A nanobody against a snake caspase recruitment domain protein

The site posed a problem of mixed chemistry: acidic, basic and greasy side chains lay close together on a largely helical surface, and a binder had to accommodate them all at once. The target was caspase recruitment domain-containing protein 17, isoform X1, from Colubridae, possibly just one domain of it. Every structure and binding outcome here was computed, and none was measured.

Target sequence: MADKKLGEVRTEFIKRVNKTIIKQLLDELLCVGIMSDEEVEEVNVTDKTQDQARILIDNVRKKGPEASRRFIVFLLDRNAFLAEQLDLQAFTAVMLNLLGSACQKFRKSLT

Starting nanobody (VHH): QVQLVESGGGLVQPGRSLRLSCAASGYELSIRIVAWYRQAPGKQRELVASIGRDDETEYADSVKGRFTISRDNGKNTVYLQMNSLKPEDTAVYYCNVPVQRYWGQGTQVTVSS

Predicted complex (target, then binder):
Amino acid sequence: MADKKLGEVRTEFIKRVNKTIIKQLLDELLCVGIMSDEEVEEVNVTDKTQDQARILIDNVRKKGPEASRRFIVFLLDRNAFLAEQLDLQAFTAVMLNLLGSACQKFRKSLT
Amino acid sequence: QVQLVESGGGLVQPGRSLRLSCAASGYELSIRIVAWYRQAPGKQRELVASIGRDDETEYADSVKGRFTISRDNGKNTVYLQMNSLKPEDTAVYYCNVPVQRYWGQGTQVTVSS
Repeated sequence: MADKKLGEVRTEFIKRVNKTIIKQLLDELLCVGIMSDEEVEEVNVTDKTQDQARILIDNVRKKGPEASRRFIVFLLDRNAFLAEQLDLQAFTAVMLNLLGSACQKFRKSLT
Repeated sequence: QVQLVESGGGLVQPGRSLRLSCAASGYELSIRIVAWYRQAPGKQRELVASIGRDDETEYADSVKGRFTISRDNGKNTVYLQMNSLKPEDTAVYYCNVPVQRYWGQGTQVTVSS
């Protein structure tokens, strides 16, 4: 399950991620409604990149398998080498549905 | 249906160059990360290079400085320019859109004296 996978890769994600990827993930997770403005701000006010990464991955992981799947898809589509290092390729089964638009808000407005 | 077709492989001597092409049909490559992988006989498949939506590139340490990935969105094609080829570059090269896990048949590159 995707939330269990995030638990398995947690340490390596924290070690390897940079602030640019964190900002991109926060933008996407906010846009699709997985993280709130308050949750995003909690990450943003945290000074060290590794602590930001801890807050981010733990927040998403605690929200269950669907939120965790979206996190993995965003990583696969943002940084192939990081996704490869984290062995995330097995979680592509629903990728087309999650990548149909920039965010859920945009897709709803086209209906 | 989506089709990814790799071409441009061959047998070359060490130090020579090859340019691989990945042409897509039924899918627009410009909206996704595109990556080149390679697999040598008896080895695991290896990520070699990637190009992102904004043409940001990244390379495996083993090919950095020798290989260049590029994209021509007008031709819906991604390229891998391989310079200063070495025997250890011998492999089948595949292009892939990571989020789709669609793979072509690959193109063989053999570097041998």

Residues were numbered sequentially along each chain, without an antibody numbering scheme. In the starting model, the binder's Arg32 and Arg53 formed salt bridges with target Asp77, while its Ile33 lay against the stretch from Asp77 to Ala80. Framework Leu47 covered target Ala80, Phe81 and Glu84, and CDR3 reached target Leu76, Thr92 and Leu96. This design was the first lead, and each round altered the current lead.

Round 1. The change was Q100F, in CDR3, where the glutamine had rested on target Leu96. Binding held steady, per the model. The phenylalanine kept that contact and also reached target Leu99. An aromatic ring is a reasonable partner for leucines, but the extra contact apparently added little, and the change was not kept.

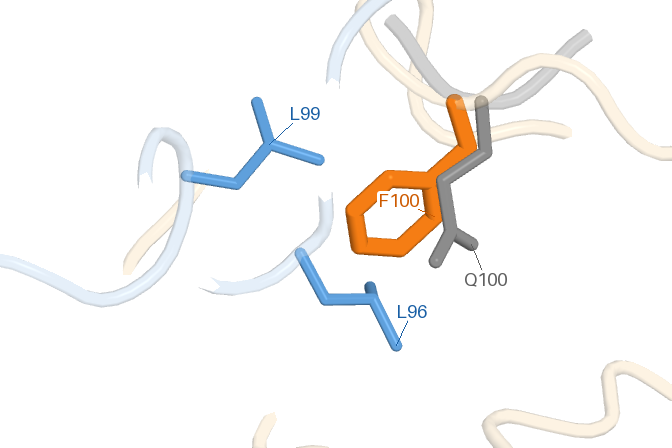
Q100F beside target Leu96 and Leu99, with the old side chain in gray, the new one in orange and target residues in blue. Only one of the repeated predictions is pictured each time, with dashes for its possible hydrogen bonds; a bond that most other predictions lack is treated as absent in the text.

Round 2. E58I and Y59W were made together in CDR2. Glu58 had packed against target Phe81, which Tyr59 only grazed. The variant was predicted to engage the target far less strongly than the current lead did. It could not be docked with confidence, so there were no contacts to explain the loss. A branched hydrocarbon at 58 or a larger ring at 59 might have been responsible, and both were discarded.

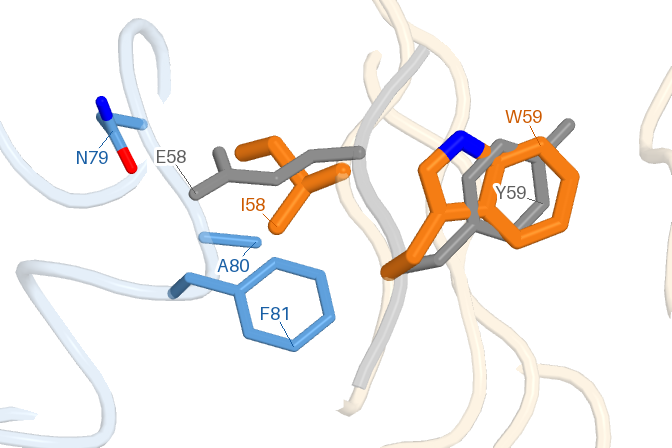
E58I and Y59W, laid onto the lead's pose, near target Asn79, Ala80 and Phe81.

Round 3. R32D and I33V altered neighbors in CDR1. Arg32 had paired with target Asp77, and Ile33 had touched Asp77, Asn79 and Ala80. Swapping them in was predicted to leave a much weaker binder, and no reliable complex emerged. An aspartate facing Asp77 could have turned attraction into repulsion, and the shorter valine could have left a gap, but the two effects could not be separated.

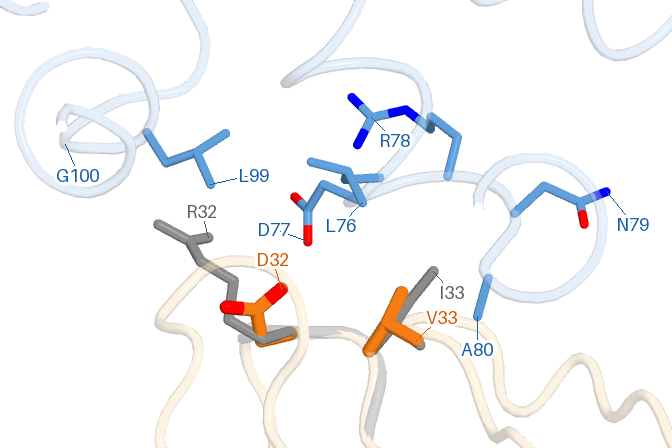
R32D and I33V, laid onto the lead's pose, with target Leu76 through Ala80.

Round 4. E58Q was tried at the CDR2 glutamate lying against target Phe81. Modelled binding rose. Gln58 stayed on Phe81 and added a hydrogen bond to target Asn79. Elsewhere, binder Tyr37 came to rest on target Glu84 and binder Asn96 hydrogen-bonded to target Gln89, while binder Ser50 eased away from Phe81. The amide probably suited this spot because it kept glutamate's shape, shed the charge and could donate a hydrogen bond. E58Q was carried forward in the new lead.

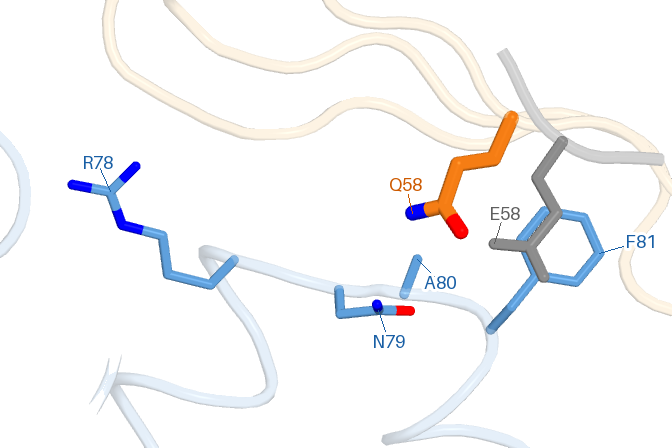
E58Q with target Arg78, Asn79, Ala80 and Phe81.

Round 5. R53Y replaced a CDR2 arginine that bridged to target Asp77 but also sat near the like charge of target Arg78. In the prediction, this variant engaged the target less strongly than the current lead. Tyr53 packed on Arg78 and hydrogen-bonded to it, but the salt bridge was gone. The ion pair seemed to be worth more than relief from the nearby positive charge, so Arg53 stayed.

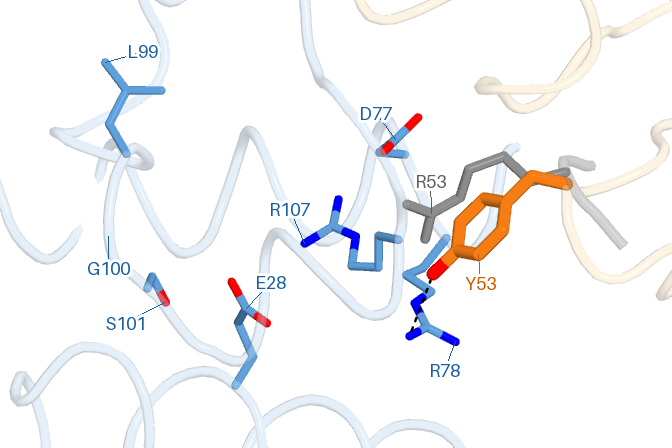
R53Y among target Glu28, Asp77 and Arg78.

Round 6. S50F put a large ring in place of a CDR2 serine that only brushed target Ala80 and Phe81. The swap was expected to leave a weaker binder. Phe50 packed on target Leu76, Asp77 and Ala80, and the pose shifted. Binder Arg53 gained a salt bridge to target Glu28, among other new contacts, but the binder lost its Arg32 bridge to Asp77, its Asn96 bond to Gln89 and its Val99 contact with Leu76. The ring probably made room for itself by displacing the nanobody, and it was not kept.

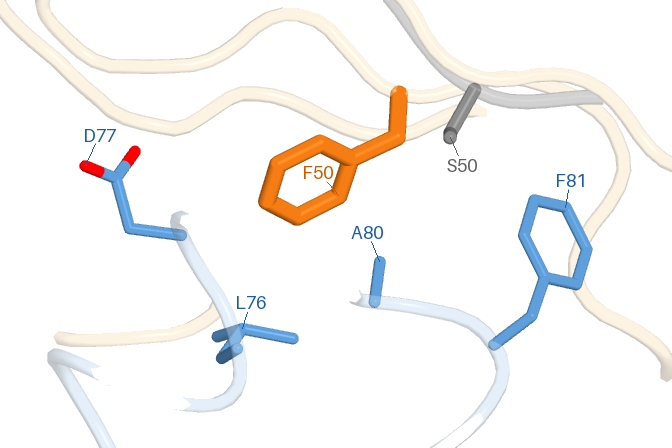
S50F with target Leu76, Asp77, Ala80 and Phe81.

Round 7. Y59S in CDR2 was tried with R101L in CDR3. Tyr59 had hardly reached target Phe81, whereas Arg101 had hydrogen-bonded to the backbone of target Gln89 and packed on Gln89 and Thr92. Binding dropped, according to the model. Ser59 remained peripheral, and Leu101 lay on target Thr92 and Ala93 without the hydrogen bond. Binder Tyr37 also lost its hold on Glu84, and binder Asn96 its bond to Gln89. The thinning of these polar contacts may have mattered, but neither change could be blamed individually. The lead was unchanged.

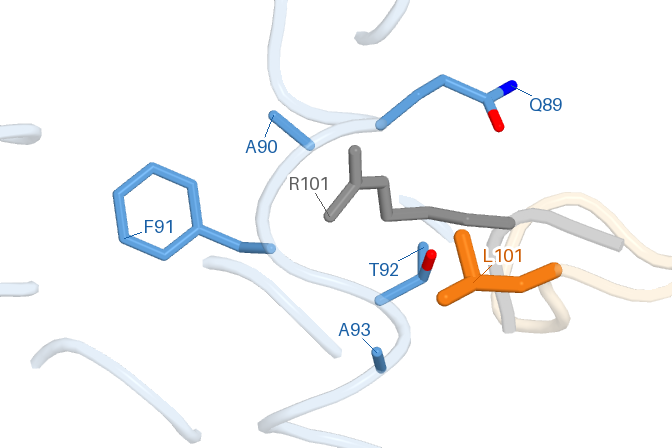
R101L beside the target stretch from Gln89 to Ala93.

Round 8. The change was I33Y, in CDR1. In the current lead, Ile33 made a backbone hydrogen bond to target Asp77 and packed along Asp77, Arg78 and Asn79. The variant's computed binding was far weaker than the lead's, with no trustworthy placement on the target. A plausible reading was that a long, rigid ring did not fit where the two chains approached so closely. It was set aside.

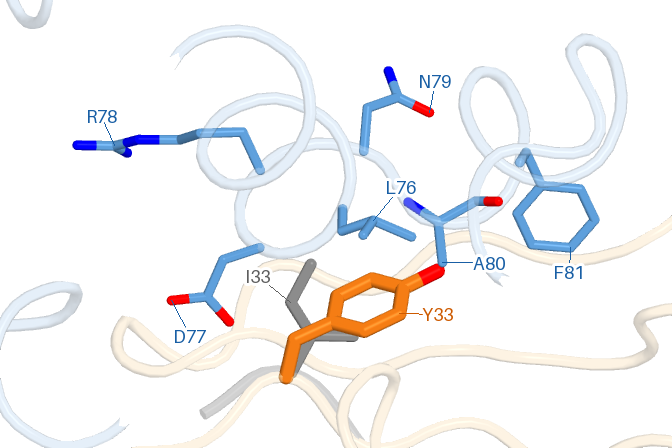
I33Y, laid onto the lead's pose, with target Leu76 through Phe81.

Round 9. I33L exchanged the same isoleucine, lying along target Asp77 to Asn79, for its isomer. This swap was predicted to leave a stronger binder. Leu33 kept the backbone bond to Asp77 and packed on Asp77, Arg78 and Ala80. New salt bridges joined binder Arg53 to target Glu28 and binder Asp54 to target Arg78, although the Tyr37 contacts with target Glu84 and the Asn96 bond to target Gln89 lapsed. Moving the branch point outward may have let the loops settle better without adding bulk. I33L joined E58Q in the lead.

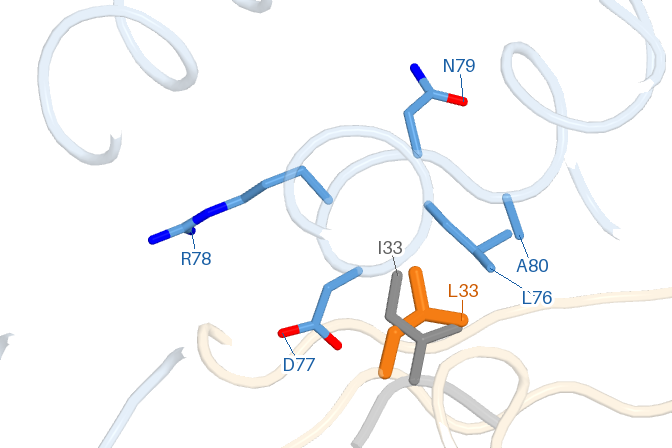
I33L against target Leu76 through Ala80.

Round 10. Y27W and L33K were tried together in CDR1. Tyr27 had only skimmed target Leu96, while Leu33 held the backbone bond to Asp77 and lay on Asp77, Arg78 and Ala80. Predicted binding fell sharply, and the model found no convincing arrangement of the two proteins. Lysine may have brought an unwelcome charge into a close-packed spot beside Arg78, though the tryptophan could also have contributed. Neither was retained.

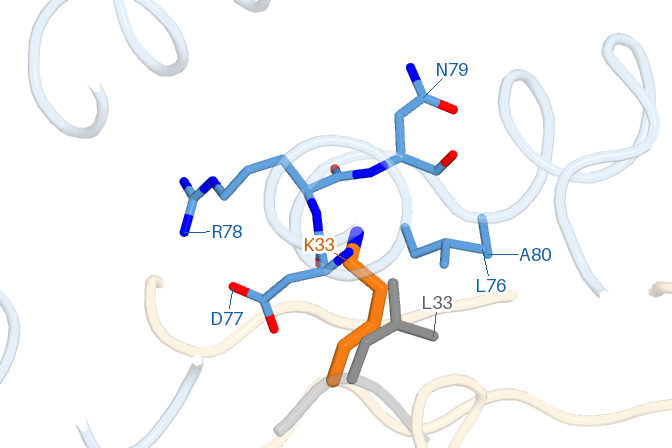
L33K with target Leu76 through Ala80.

Round 11. Q100F was made again, now on the lead carrying Leu33 and Gln58, where Gln100 still touched target Leu96. The variant was predicted to engage the target about as strongly as the current lead did. Phe100 spread over target Ala93, Leu96 and Leu99, and binder Arg101 picked up target Thr92. As in round 1, wider hydrophobic contact here brought no evident benefit, and the glutamine stayed.

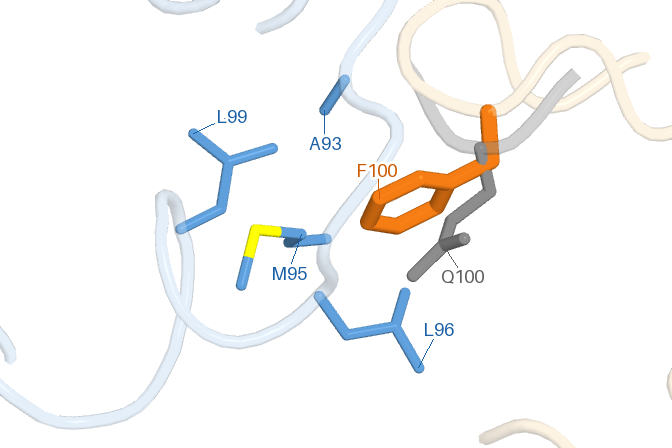
Q100F with target Ala93, Met95, Leu96 and Leu99.

Round 12. V99A and R101G shortened two CDR3 side chains. Val99 had packed on target Val73, Leu76, Asp77, Leu96 and Leu99, and Arg101 had hydrogen-bonded to the backbone of Gln89. Swapping in the pair left a stronger binder in the prediction. Ala99 touched only Asp77, Gly101 scarcely met Thr92, and binder Tyr37 regained its hydrogen bond to target Glu84. The mostly reduced contacts did not explain the gain. A smaller, more flexible loop may have seated more easily, and the loss of Arg101 alone now seemed an unlikely explanation for round 7. Both changes were carried forward, with neither credited separately.

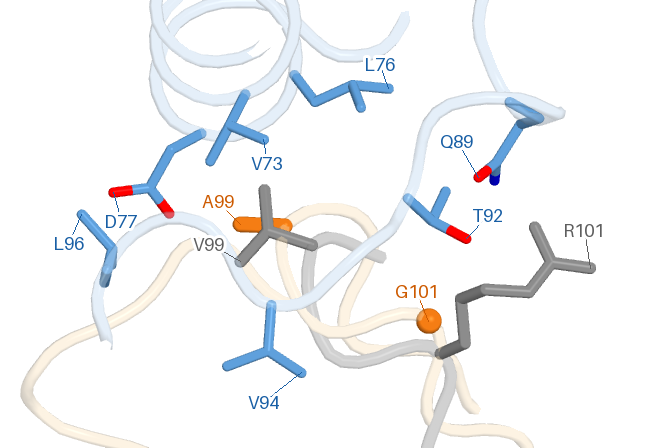
V99A and R101G with target Val73, Leu76, Asp77, Gln89, Thr92 and Leu96.

Round 13. L33H was tried at the CDR1 leucine lying on target Asp77, Arg78 and Ala80. Binding dropped steeply, per the model. His33 kept the backbone bond, added a hydrogen bond to the backbone of Asp77 and still packed on Asp77 and Arg78, but it lost Ala80. Together with the tyrosine result, this suggested that the position needed an aliphatic shape more than another polar bond. Leu33 stayed.

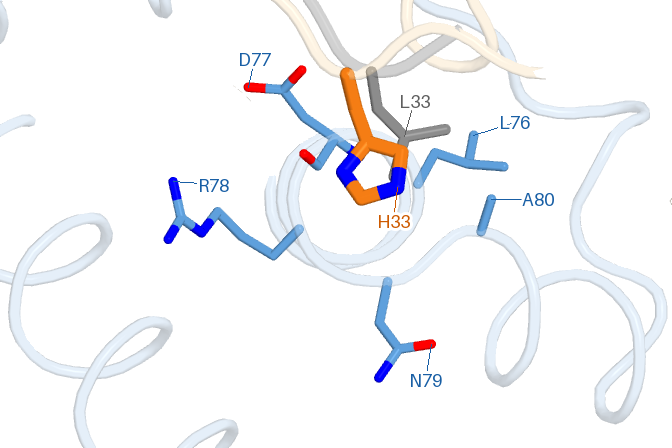
L33H beside target Leu76 through Ala80.

Round 14. Y59L replaced the CDR2 tyrosine at the fringe of target Phe81. The variant's modelled binding was about as strong as the current lead's. Leu59 was similarly remote, though binder Ala60 now touched Phe81. The tyrosine ring appeared to contribute little to the interface, and the change was not adopted.

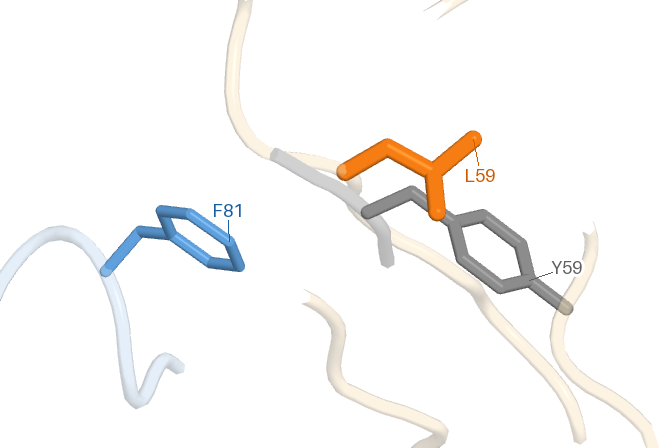
Y59L near target Phe81.

Round 15. R32S removed the CDR1 arginine paired with target Asp77. The swap was predicted to leave a roughly equally good binder. Ser32 made only glancing contact with Asp77, so this salt bridge looked dispensable, perhaps because binder Arg53 also served that aspartate. Simple loss of the bridge therefore seemed unlikely to explain round 3, although that round had used an earlier lead. Arg32 was retained.

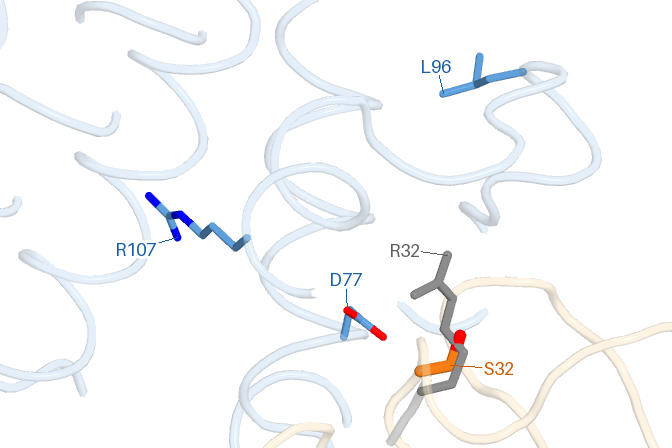
R32S with target Asp77, Leu96 and Arg107.

Round 16. S50K in CDR2 was tried with P98G in CDR3. Ser50 had lain just at the edge of target Ala80 and Phe81, and Pro98 had packed on target Leu76. Computed binding fell a long way, and no dependable pose remained. Lysine could have crowded position 50, as phenylalanine seemed to, while glycine would have removed both the Leu76 contact and proline's restraint on the loop. The causes stayed unresolved, and the pair was dropped.

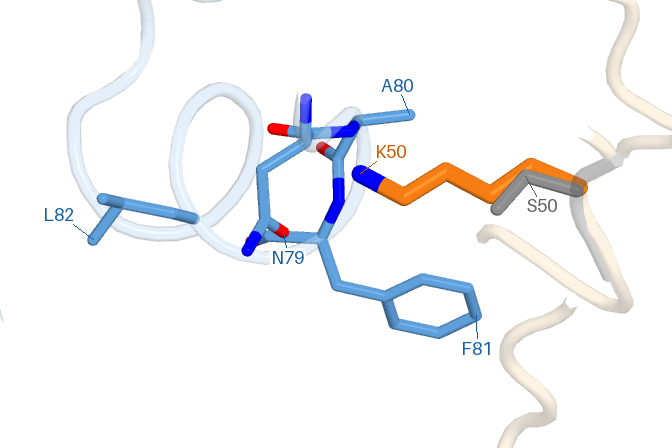
S50K, laid onto the lead's pose, with target Asn79 through Leu82.

Round 17. R32Y and Q100Y placed tyrosines in CDR1 and CDR3. Arg32 had bridged to target Asp77, and Gln100 now only brushed Thr92 and Leu96. The variant was predicted to engage the target less strongly than the current lead did. Tyr32 lay on target Leu99, Tyr100 lay on Leu96, and binder Leu33 gained Asn79, but binder Tyr37 lost its hydrogen bonds to target Glu84 and Gln89. Because Ser32 and Phe100 had each been tolerated, the added rings may have unsettled the fit together, though neither tyrosine was tested alone. The lead stood.

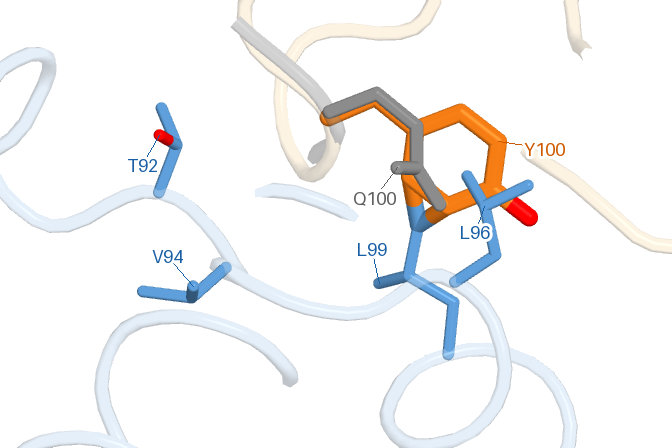
Q100Y with target Thr92, Val94, Leu96 and Leu99.

The best design overall was the lead from round 12, carrying I33L, E58Q, V99A and R101G. It was predicted to bind far better than the starting nanobody, with a confidently modelled interface.

Final sequence: QVQLVESGGGLVQPGRSLRLSCAASGYELSIRLVAWYRQAPGKQRELVASIGRDDETQYADSVKGRFTISRDNGKNTVYLQMNSLKPEDTAVYYCNVPAQGYWGQGTQVTVSS

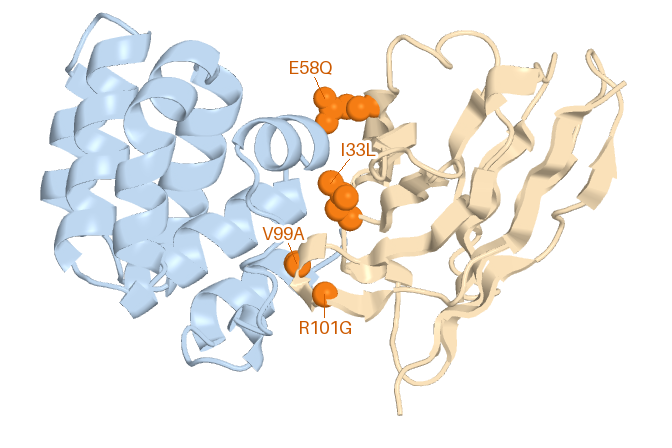
The final complex, with the target in pale blue, the binder in pale orange and the side chains that differ from the start as orange spheres.

The predictions favored a binder fitted closely to the target stretch from Leu76 to Phe81. Binder position 33 was the most sensitive of those explored and did best with leucine, bonded through its backbone to target Asp77. Position 53 favored arginine, bridging target Glu28 and Asp77, and position 58 favored a neutral amide that could bond to Asn79 while lying on Phe81. In the final model, binder Leu47 and Pro98 supplied nonpolar packing, and binder Tyr37 and Asn96 supplied hydrogen bonds on the side bearing target Glu84 and Gln89. Small residues at 99 and 101 were favored as a pair.

The predictions were indifferent to serine at 32, leucine at 59 and phenylalanine at 100. They argued against rings at 33, bulk at 50 and trading away the charge at 53 for tyrosine. More tentatively, since these came only in paired changes, they discouraged an acid at 32, lysine at 33 and glycine at 98. On this target, the modelled gains went with modest or smaller side chains, and extra contacts alone were a poor guide.